The starting design is a 121-residue nanobody modelled against GanB, an arabinogalactan endo-beta-1,4-galactanase from Cellvibrio japonicus. It sits mostly on the enzyme's loops, with CDR3 reaching among acidic and aromatic side chains and CDR1 and CDR2 resting alongside.

Target: NTGVADNTPFYVGADLSYVNEMESCGATYRDQGKKVDPFQLFADKGADLVRVRLWHNATWTKYSDLKDVSKTLKRAKNAGMKTLLDFHYSDTWTDPEKQFIPKAWAHITDTKELAKALYDYTTDTLASLDQQQLLPNLVQVGNETNIEILQAEDTLVHGIPNWQRNATLLNSGVNAVRDYSKKTGKPIQVVLHIAQPENALWWFKQAKENGVIDYDVIGLSYYPQWSEYSLPQLPDAIAELQNTYHKPVMIVETAYPWTLHNFDQAGNVLGEKAVQPEFPASPRGQLTYLLTLTQLVKSAGGMGVIYWEPAWVSTRCRTLWGKGSHWENASFFDATRKNNALPAFLFFKADYQASAQAE

Starting nanobody: EVQLVESGGGLVQPGGSLTLSCAASGFTVDHQWLAWYRQAPGKKRELVAGIYSGGKTYYMDSVKGRFTISRDNAKNSVYLQMNSLRAEDTAVYYCAKEQYTRYGYDTWQHWGQGTLVTVSS

In silico complex, binder last:
């Protein structure tokens, strides 16, 4: 038959990239007052997909390298969850404005040579994980690639992306995944990831015009604070993307504060400006936001929702941003109760309807 | 290199109008998130108006109905039309290129040098 399988899963997942680091910093996670393994907790609560970021060679940290990522993937697999590997293709965070070429590739000025480095790195990474029985179910070729992947020096100076170069590099990463999947017979879905729906509407048009078409999933970051699409308007953007490109949309990042209190010296990213009128910054408000968002995504025919870093709790350790967590007020763990699980965990098992009919 | 140059400020009487301009270079204003901010002496810089990459606009409450943000892709420029000006609108006005980021302390923005608006009898 011609169609995608009618039983294509709808994912409810979590990005758990910080868990190993937080535990090495002394964090414990609790449910109903008892210490739990966070990976098992997410699985028991109904999560079915773990997302994890991979940096190329970030010398400023011991985490998010292949060793750390392999540990995360193993923990997710042992708990029975599927996995999404999020290549940043950088030695640090990539986001809509920062897509720095890894130091190891900084000498490569030719686009075809850089494309080969990207291809080989992607292939070698997948092969290494496959040898450990940790091949991911989905791969992101880049993270929030709003400007361009492997950002050129000229783009840094002039601010205008070179789409012929960008398409060559993106297709190189996609082809690495496709070729590996074909060679081994092991299916891997390819995700291209853009922050915020309004940017994706523009970006995927540019991508199509430049020959970037061989991917499976449109991945979006959705944070209402930074989007021109309010939560009720989000289905319109999802529908437009899916109707235009014939690819399902997945929300690969979202979050919402359960409190506006700060529990450490690190200021929280999601403050008063993140709060929507319909969803107070409370444990119930965080849950209601997630239930509402996920129902809207499912009704629009989307592929799932992944919560970003629900386990990035406060510790004594320093991250790039200083001592503590900038996200503890958006985690699924209550800092006032020794990181006991919050009601937001209920979003994983809620009964979401495929039609637009809300309960 | 991203550069933003504001112009159009000046002295105006209460009830008057001004149009501020922001010429961009080093990037195209098309499909960018852009904003106007202002800073009065002794006060923190505050958001005045913004325009998202998709074109939707937003305004602080005290300027709604009086100010209009727009962009002109052909001139690679952003404008702030200010009507019914009040003394409390006196400030240096800045054009900014906003960022879509979840890093609150890494909310890096490109700013212009500003243009002074004085609303006085």
């Amino acid at each position: 038959n011609t169609g995608v399988a009618d039983n294509t899963p709808f994912y409810v997942g979590a990005d758990l990239s910080y868990v190993n680091e937080m535990e090495s910093c002394g964090a414990t996670y609790r449910d109903q007052g008892k210490k739990v393994d966070p990976f098992q907790l997410f699985a028991d609560k109904g999560a079915d997909l773990v997302r994890v970021r991979l940096w190329h060679n970030a010398t400023w940290t011991k985490y998010s390298d292949l060793k750390d990522v392999s540990k995360t993937l193993k923990r997710a697999k042992n708990a029975g969850m599927k996995t999404l590997l999020d290549f940043h293709y950088s030695d640090t965070w990539t986001d809509p404005e920062k897509q720095f070429i890894p130091k190891a590739w900084a000498h490569i000025t030719d686009t075809k040579e850089l494309a080969k480095a990207l291809y080989d790195y992607t292939t070698d990474t997948l092969a290494s994980l496959d040898q450990q029985q940790l091949l991911p179910n989905l791969v992101q070729v880049g993270n929030e690639t709003n400007i361009e992947i492997l950002q050129a020096e000229d783009t840094l100076v002039h601010g205008i992306p070179n789409w012929q170069r960008n398409a060559t590099l993106l297709n190189s990463g996609v082809n690495a995944v496709r070729d590996y999947s074909k060679k081994t017979g092991k299916p891997i879905q390819v995700v291209l990831h853009i922050a915020q729906p309004e940017n994706a509407l523009w970006w995927f048009k540019q991508a199509k015009e430049n020959g970037v078409i061989d991917y499976d999933v449109i991945g979006l970051s959705y944070y209402p604070q930074w989007s021109e699409y309010s939560l009720p308007q989000l289905p319109d953007a999802i529908a437009e993307l899916q109707n235009t490109y014939h690819k399902p949309v997945m929300i690969v990042e979202t979050a919402y504060p359960w409190t506006l209190h700060n529990f450490d010296q690190a200021g929280n990213v999601l403050g008063e400006k993140a709060v929507q009128p319909e969803f107070p910054a409370s444990p119930r408000g965080q849950l209601t936001y997630l239930l509402t968002l996920t129902q809207l995504v499912k009704s629009a025919g989307g592929m799932g929702v992944i919560y970003w870093e629900p386990a990035w709790v406060s510790t004594r350790c320093r991250t790039l941003w200083g001592k503590g967590s900038h996200w503890e007020n958006a985690s699924f763990f209550d800092a006032t109760r020794k990181n006991n699980a919050l009601p937001a965990f209920l979003f994983f098992k809620a009964d979401y309807q495929a039609s637009a009919q809300a309960e | 290199e991203v550069q933003l140059v504001e112009s159009g400020g000046g002295l105006v009487q209460p009830g008057g109008s001004l149009t501020l301009s922001c010429a961009a270079s080093g990037f195209t204003v098309d499909h960018q998130w852009l904003a106007w901010y202002r800073q009065a002496p002794g006060k923190k810089r505050e958001l005045v108006a913004g325009i998202y990459s998709g074109g939707k606009t937003y305004y602080m409450d005290s300027v709604k109905g009086r100010f209009t943000i727009s962009r002109d892709n052909a001139k690679n420029s952003v404008y702030l039309q200010m009507n019914s000006l009040r003394a409390e609108d006196t400030a240096v006005y800045y054009c900014a290129k906003e960022q879509y980021t979840r890093y609150g302390y890494d909310t890096w923005q490109h700013w212009g040098q500003g243009t002074l608006v004085t609303v006085s009898s």

Numbering runs sequentially along each chain, not by an antibody scheme. In CDR3, R102 forms salt bridges with the target's E144 and E253, while Y100 lies against target P96, Q196 and W226. CDR2 gathers around target E228, and CDR1's H31 and W33 lean on target W202 and W226, respectively. All the structures are computed, and the effect of each substitution is judged from a model's assessment of the interface, not from a measurement.

Round 1 tries G55->K in CDR2, where the glycine only grazes target E228. The substitution is predicted to diminish binding. The model cannot place the variant with confidence, so there are no new contacts to interpret, but the loop may need glycine's unusual backbone freedom.

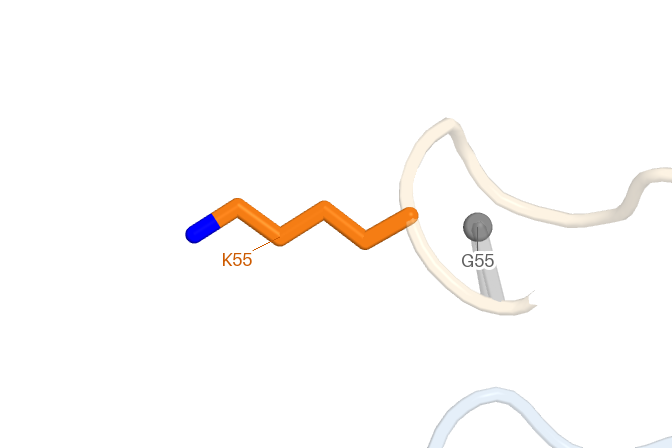
G55->K with the old binder laid onto the new pose; close-ups show the old side chain in gray, the new one in orange and any target residues in blue. Only one of the repeated predictions is pictured each time, with dashes for its possible hydrogen bonds; the description keeps to bonds found in a majority of the models.

Round 2 makes T101->G in CDR3, removing a side chain that lightly brushes target D95 and W226. This variant is probably less likely to bind, by the model, and is set aside. It has no reliable pose, perhaps because glycine leaves the loop too flexible between Y100 and R102.

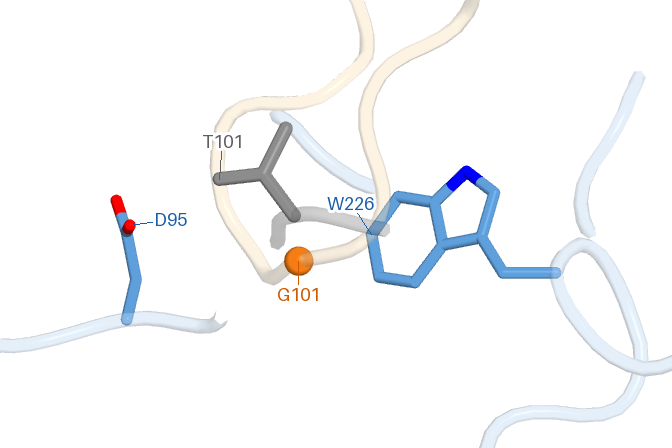
T101->G beside target D95 and W226.

Round 3 tests T101->S, replacing the same threonine near target D95 and W226. The result is expected to be a stronger binder and becomes the best design so far. Serine only skims D95, so contacts do not explain the gain. A small hydroxyl side chain may fit more easily than branched threonine without being as floppy as glycine.

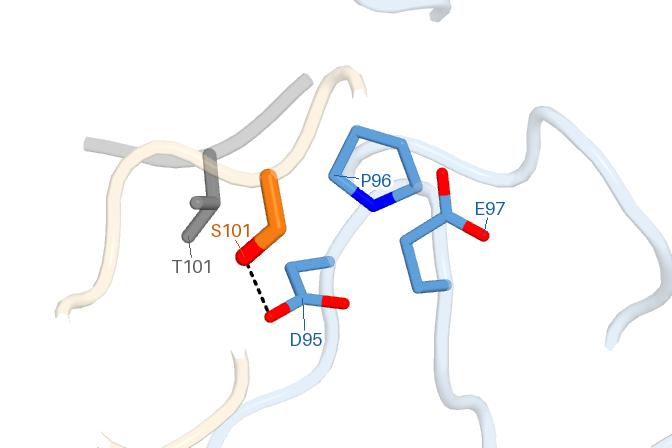
T101->S with target D95, P96 and E97.

Round 4 brings K56->M to CDR2, where the lysine lies along target E228 and hydrogen-bonds to its backbone. Predicted binding falls sharply, and the lysine stays. No dependable pose emerges. Methionine is similarly long but lacks the charged amino group, which plausibly matters beside an acidic residue.

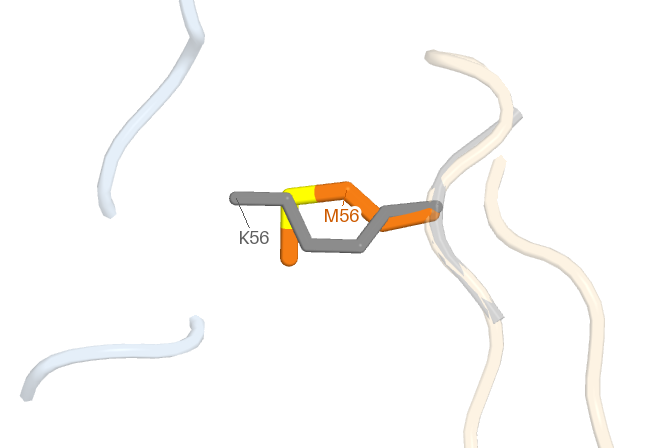
K56->M, with the old binder laid onto the new pose.

Round 5 introduces Q99->R at a CDR3 glutamine that rests against target E97. Predicted binding is essentially unchanged, so arginine is not kept. It does form a salt bridge with E97, and the binder's Y100 and Y103 gain hydrogen bonds. However, binder H31 loses a hydrogen bond to target W202 and binder Y105 loses contact with target W321, so gains and losses may cancel.

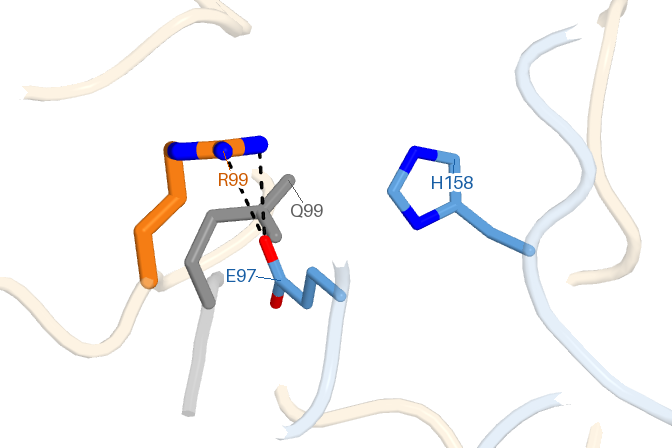
Q99->R near target E97 and H158.

Round 6 tries Q99->Y on that same neighbor of target E97. By the model, the variant is about as likely to bind as the best design so far, which stands. Tyrosine stays against E97 and hydrogen-bonds to target D95, while binder Y100 and Y103 add hydrogen bonds of their own. Such bonds need not bring a net gain, since polar groups give up water to make them.

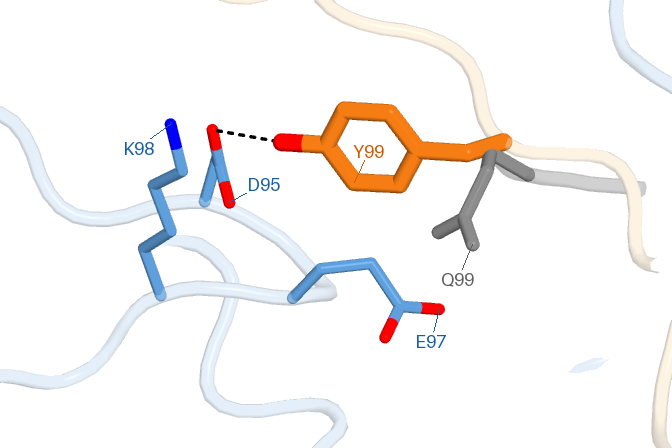
Q99->Y with target D95, E97 and K98.

In round 7, the glutamine resting on target E97 changes by Q99->T. This is predicted to boost binding and is carried forward with S101. Threonine hydrogen-bonds to E97. Its short side chain may make that polar contact with less loss of freedom than arginine and less bulk than tyrosine.

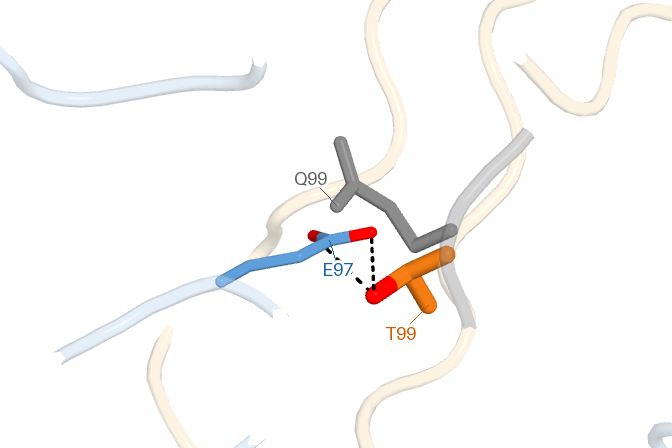
Q99->T next to target E97.

Round 8 makes K56->P, at a lysine that now hydrogen-bonds to target Q233 as well as holding E228. The variant is expected to be a far weaker binder, and the model finds no convincing placement for it. Proline, like methionine, removes the amino group, and it may also distort the backbone.

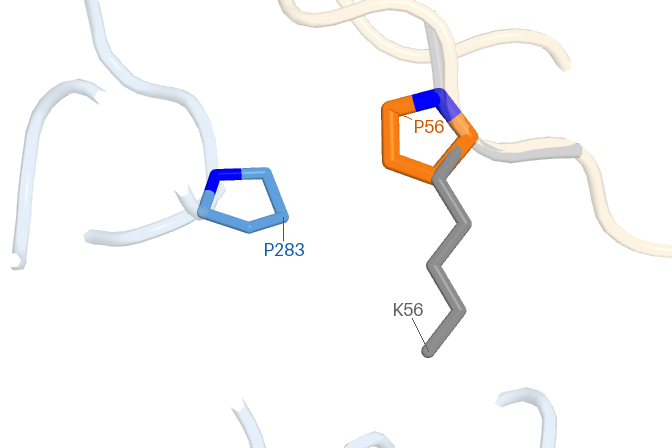
K56->P and target P283, with the old binder laid onto the new pose.

Round 9 combines W108->H + H110->F in CDR3. The tryptophan touches target E97 and L156, while the histidine has no consistent partner. Predicted binding holds level, and the pair is not adopted. H108 keeps only the L156 contact, and F110 just reaches that leucine. Elsewhere, binder D30, Q32 and T99 gain contacts while Y100 loses its packing against target E198, which may amount to an even trade.

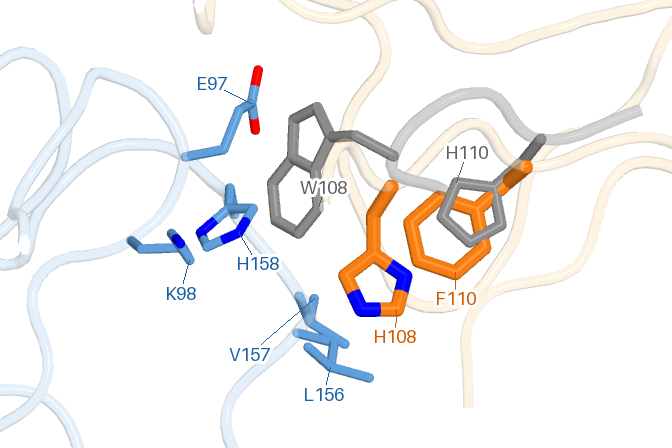
W108->H + H110->F among target E97, K98, L156, V157 and H158.

Round 10 tests G54->K, at a CDR2 glycine whose backbone hydrogen-bonds to target E228. The model rates this variant much less likely to bind and gives it no trustworthy pose. A lysine might seem a natural partner for glutamate, but the turn may lack the room or flexibility to take it.

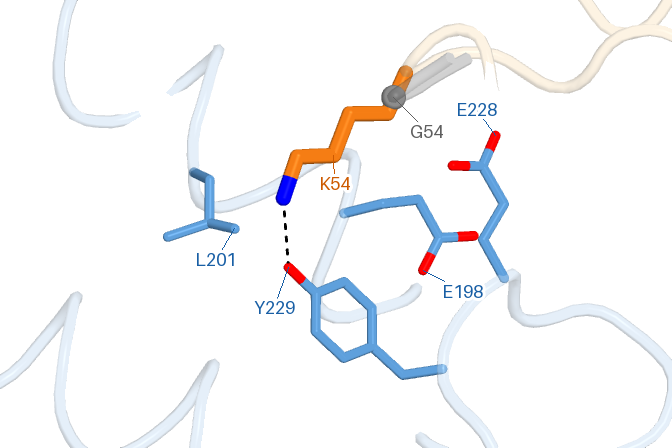
G54->K with target E198, L201, E228 and Y229.

Round 11 pairs K97->R + W108->Y in CDR3. At this point the binder's K97 makes only glancing contact with the target's E97, and W108 lies against target E97 and L156. Together the substitutions are predicted to boost binding, and both join the best design so far. R97 forms a salt bridge with E97 and rests on target H158, while Y108 contacts target E97 and K98. Binder T99 and S101 also settle against E97. A closer fit around that glutamate is a plausible reason, though neither substitution can be credited alone.

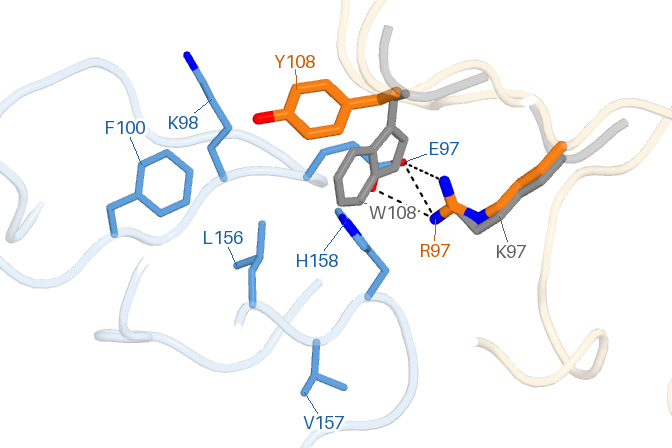
K97->R + W108->Y with target E97, K98, F100, L156, V157 and H158.

Round 12 makes R97->K + Y100->H. The arginine engages target E97 and H158, and the tyrosine nestles among target P96, Q196, E198, N199 and W226, hydrogen-bonding to E198. A much weaker binder is expected, so neither change stays. Lysine keeps the salt bridge but not the H158 contact, and histidine reaches only P96 and W226. Binder T99, S101 and R102 lose contacts too. The smaller ring may underfill its site, but its effect is not separated from the lysine's.

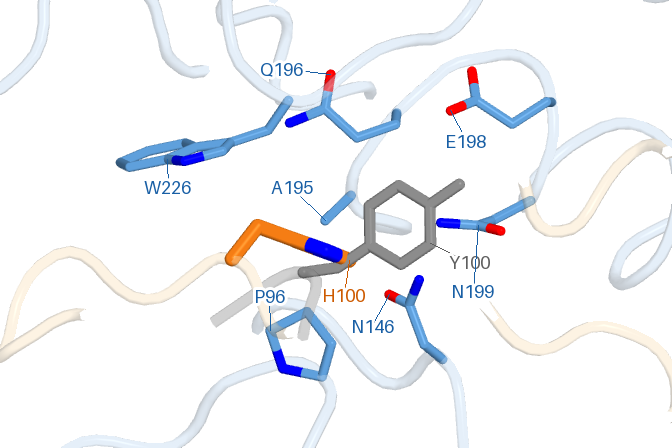
Y100->H amid target residues including P96, Q196, E198, N199 and W226.

Round 13 tries Y52->N + R97->K, changing a CDR2 tyrosine that covers target S227 and E228, along with the arginine at target E97 and H158. The pair is predicted to diminish binding greatly and is dropped. With no settled pose to inspect, the cause could be the missing aromatic surface, the missing arginine or both.

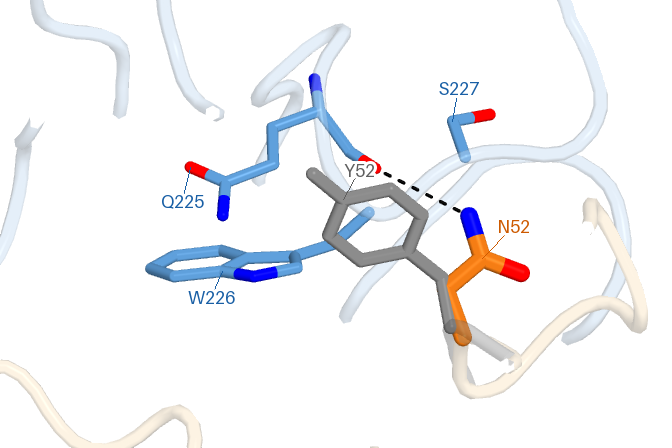
Y52->N near target Q225, W226 and S227, with the old binder laid onto the new pose.

Round 14 combines S53->N + R102->V. The CDR2 serine hydrogen-bonds to target N199, and the CDR3 arginine bridges target E144 and E253 while lying against Y223, W226 and W308. This design is far less likely to bind, by the model, which cannot position it reliably. Valine has neither the reach nor the charge that suit an acidic, aromatic pocket, although the asparagine may also contribute.

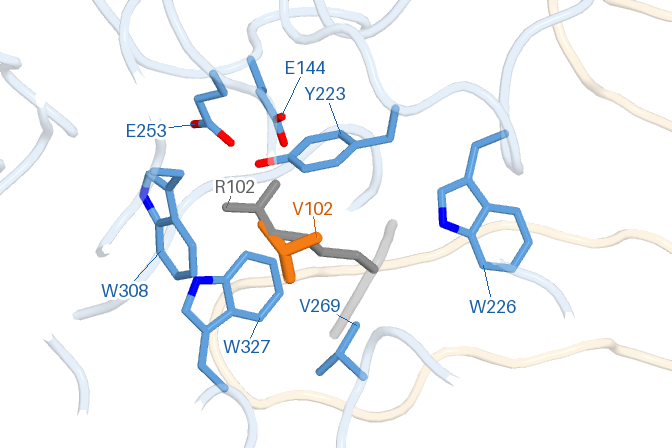
R102->V amid target residues including E144, Y223, W226, E253 and W308.

The best design overall is the one from round 11, carrying K97->R + Q99->T + T101->S + W108->Y. It is expected to be a far stronger binder than the start, and its predicted interface is moderately confident.

Final nanobody: EVQLVESGGGLVQPGGSLTLSCAASGFTVDHQWLAWYRQAPGKKRELVAGIYSGGKTYYMDSVKGRFTISRDNAKNSVYLQMNSLRAEDTAVYYCARETYSRYGYDTYQHWGQGTLVTVSS

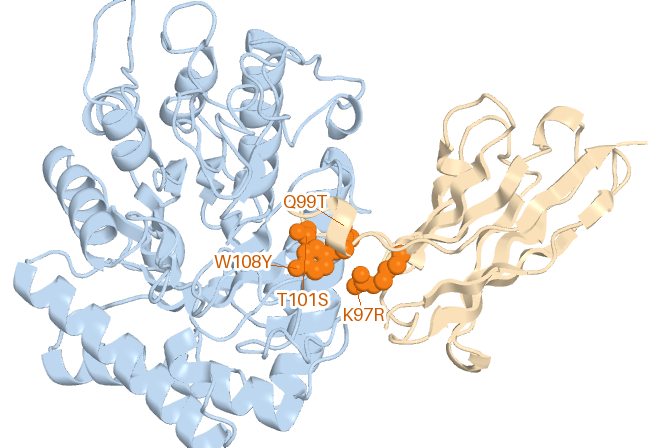
The whole final complex, with the target in pale blue, the binder in pale orange and the side chains that differ from the start as orange spheres.

Against this target, the predictions favor a CDR3 that meets acidic residues with arginines and hydroxyl groups. At the modelled core, binder R102 pairs with target E144 and E253, flanked by tyrosines at 100 and 103 that lie against target tryptophans. Around target D95 and E97, the favored arrangement is small polar side chains, threonine at 99 and serine at 101, together with the combination of arginine at 97 and tyrosine at 108. In CDR2, the best design keeps aromatic Y52, glycines at 54 and 55 and positively charged K56 around target E228, with S53 bonding to target N199. CDR1 adds ring contacts through H31 and W33.

The predictions argue against lysine at either of those glycines, methionine or proline at 56, and probably glycine at 101. Shrinking Y52, Y100 or R102 also looks risky, though each was changed only as part of a pair. Larger side chains at 99 add contacts without improving predicted binding, so a short hydrogen-bond donor is the favored choice there.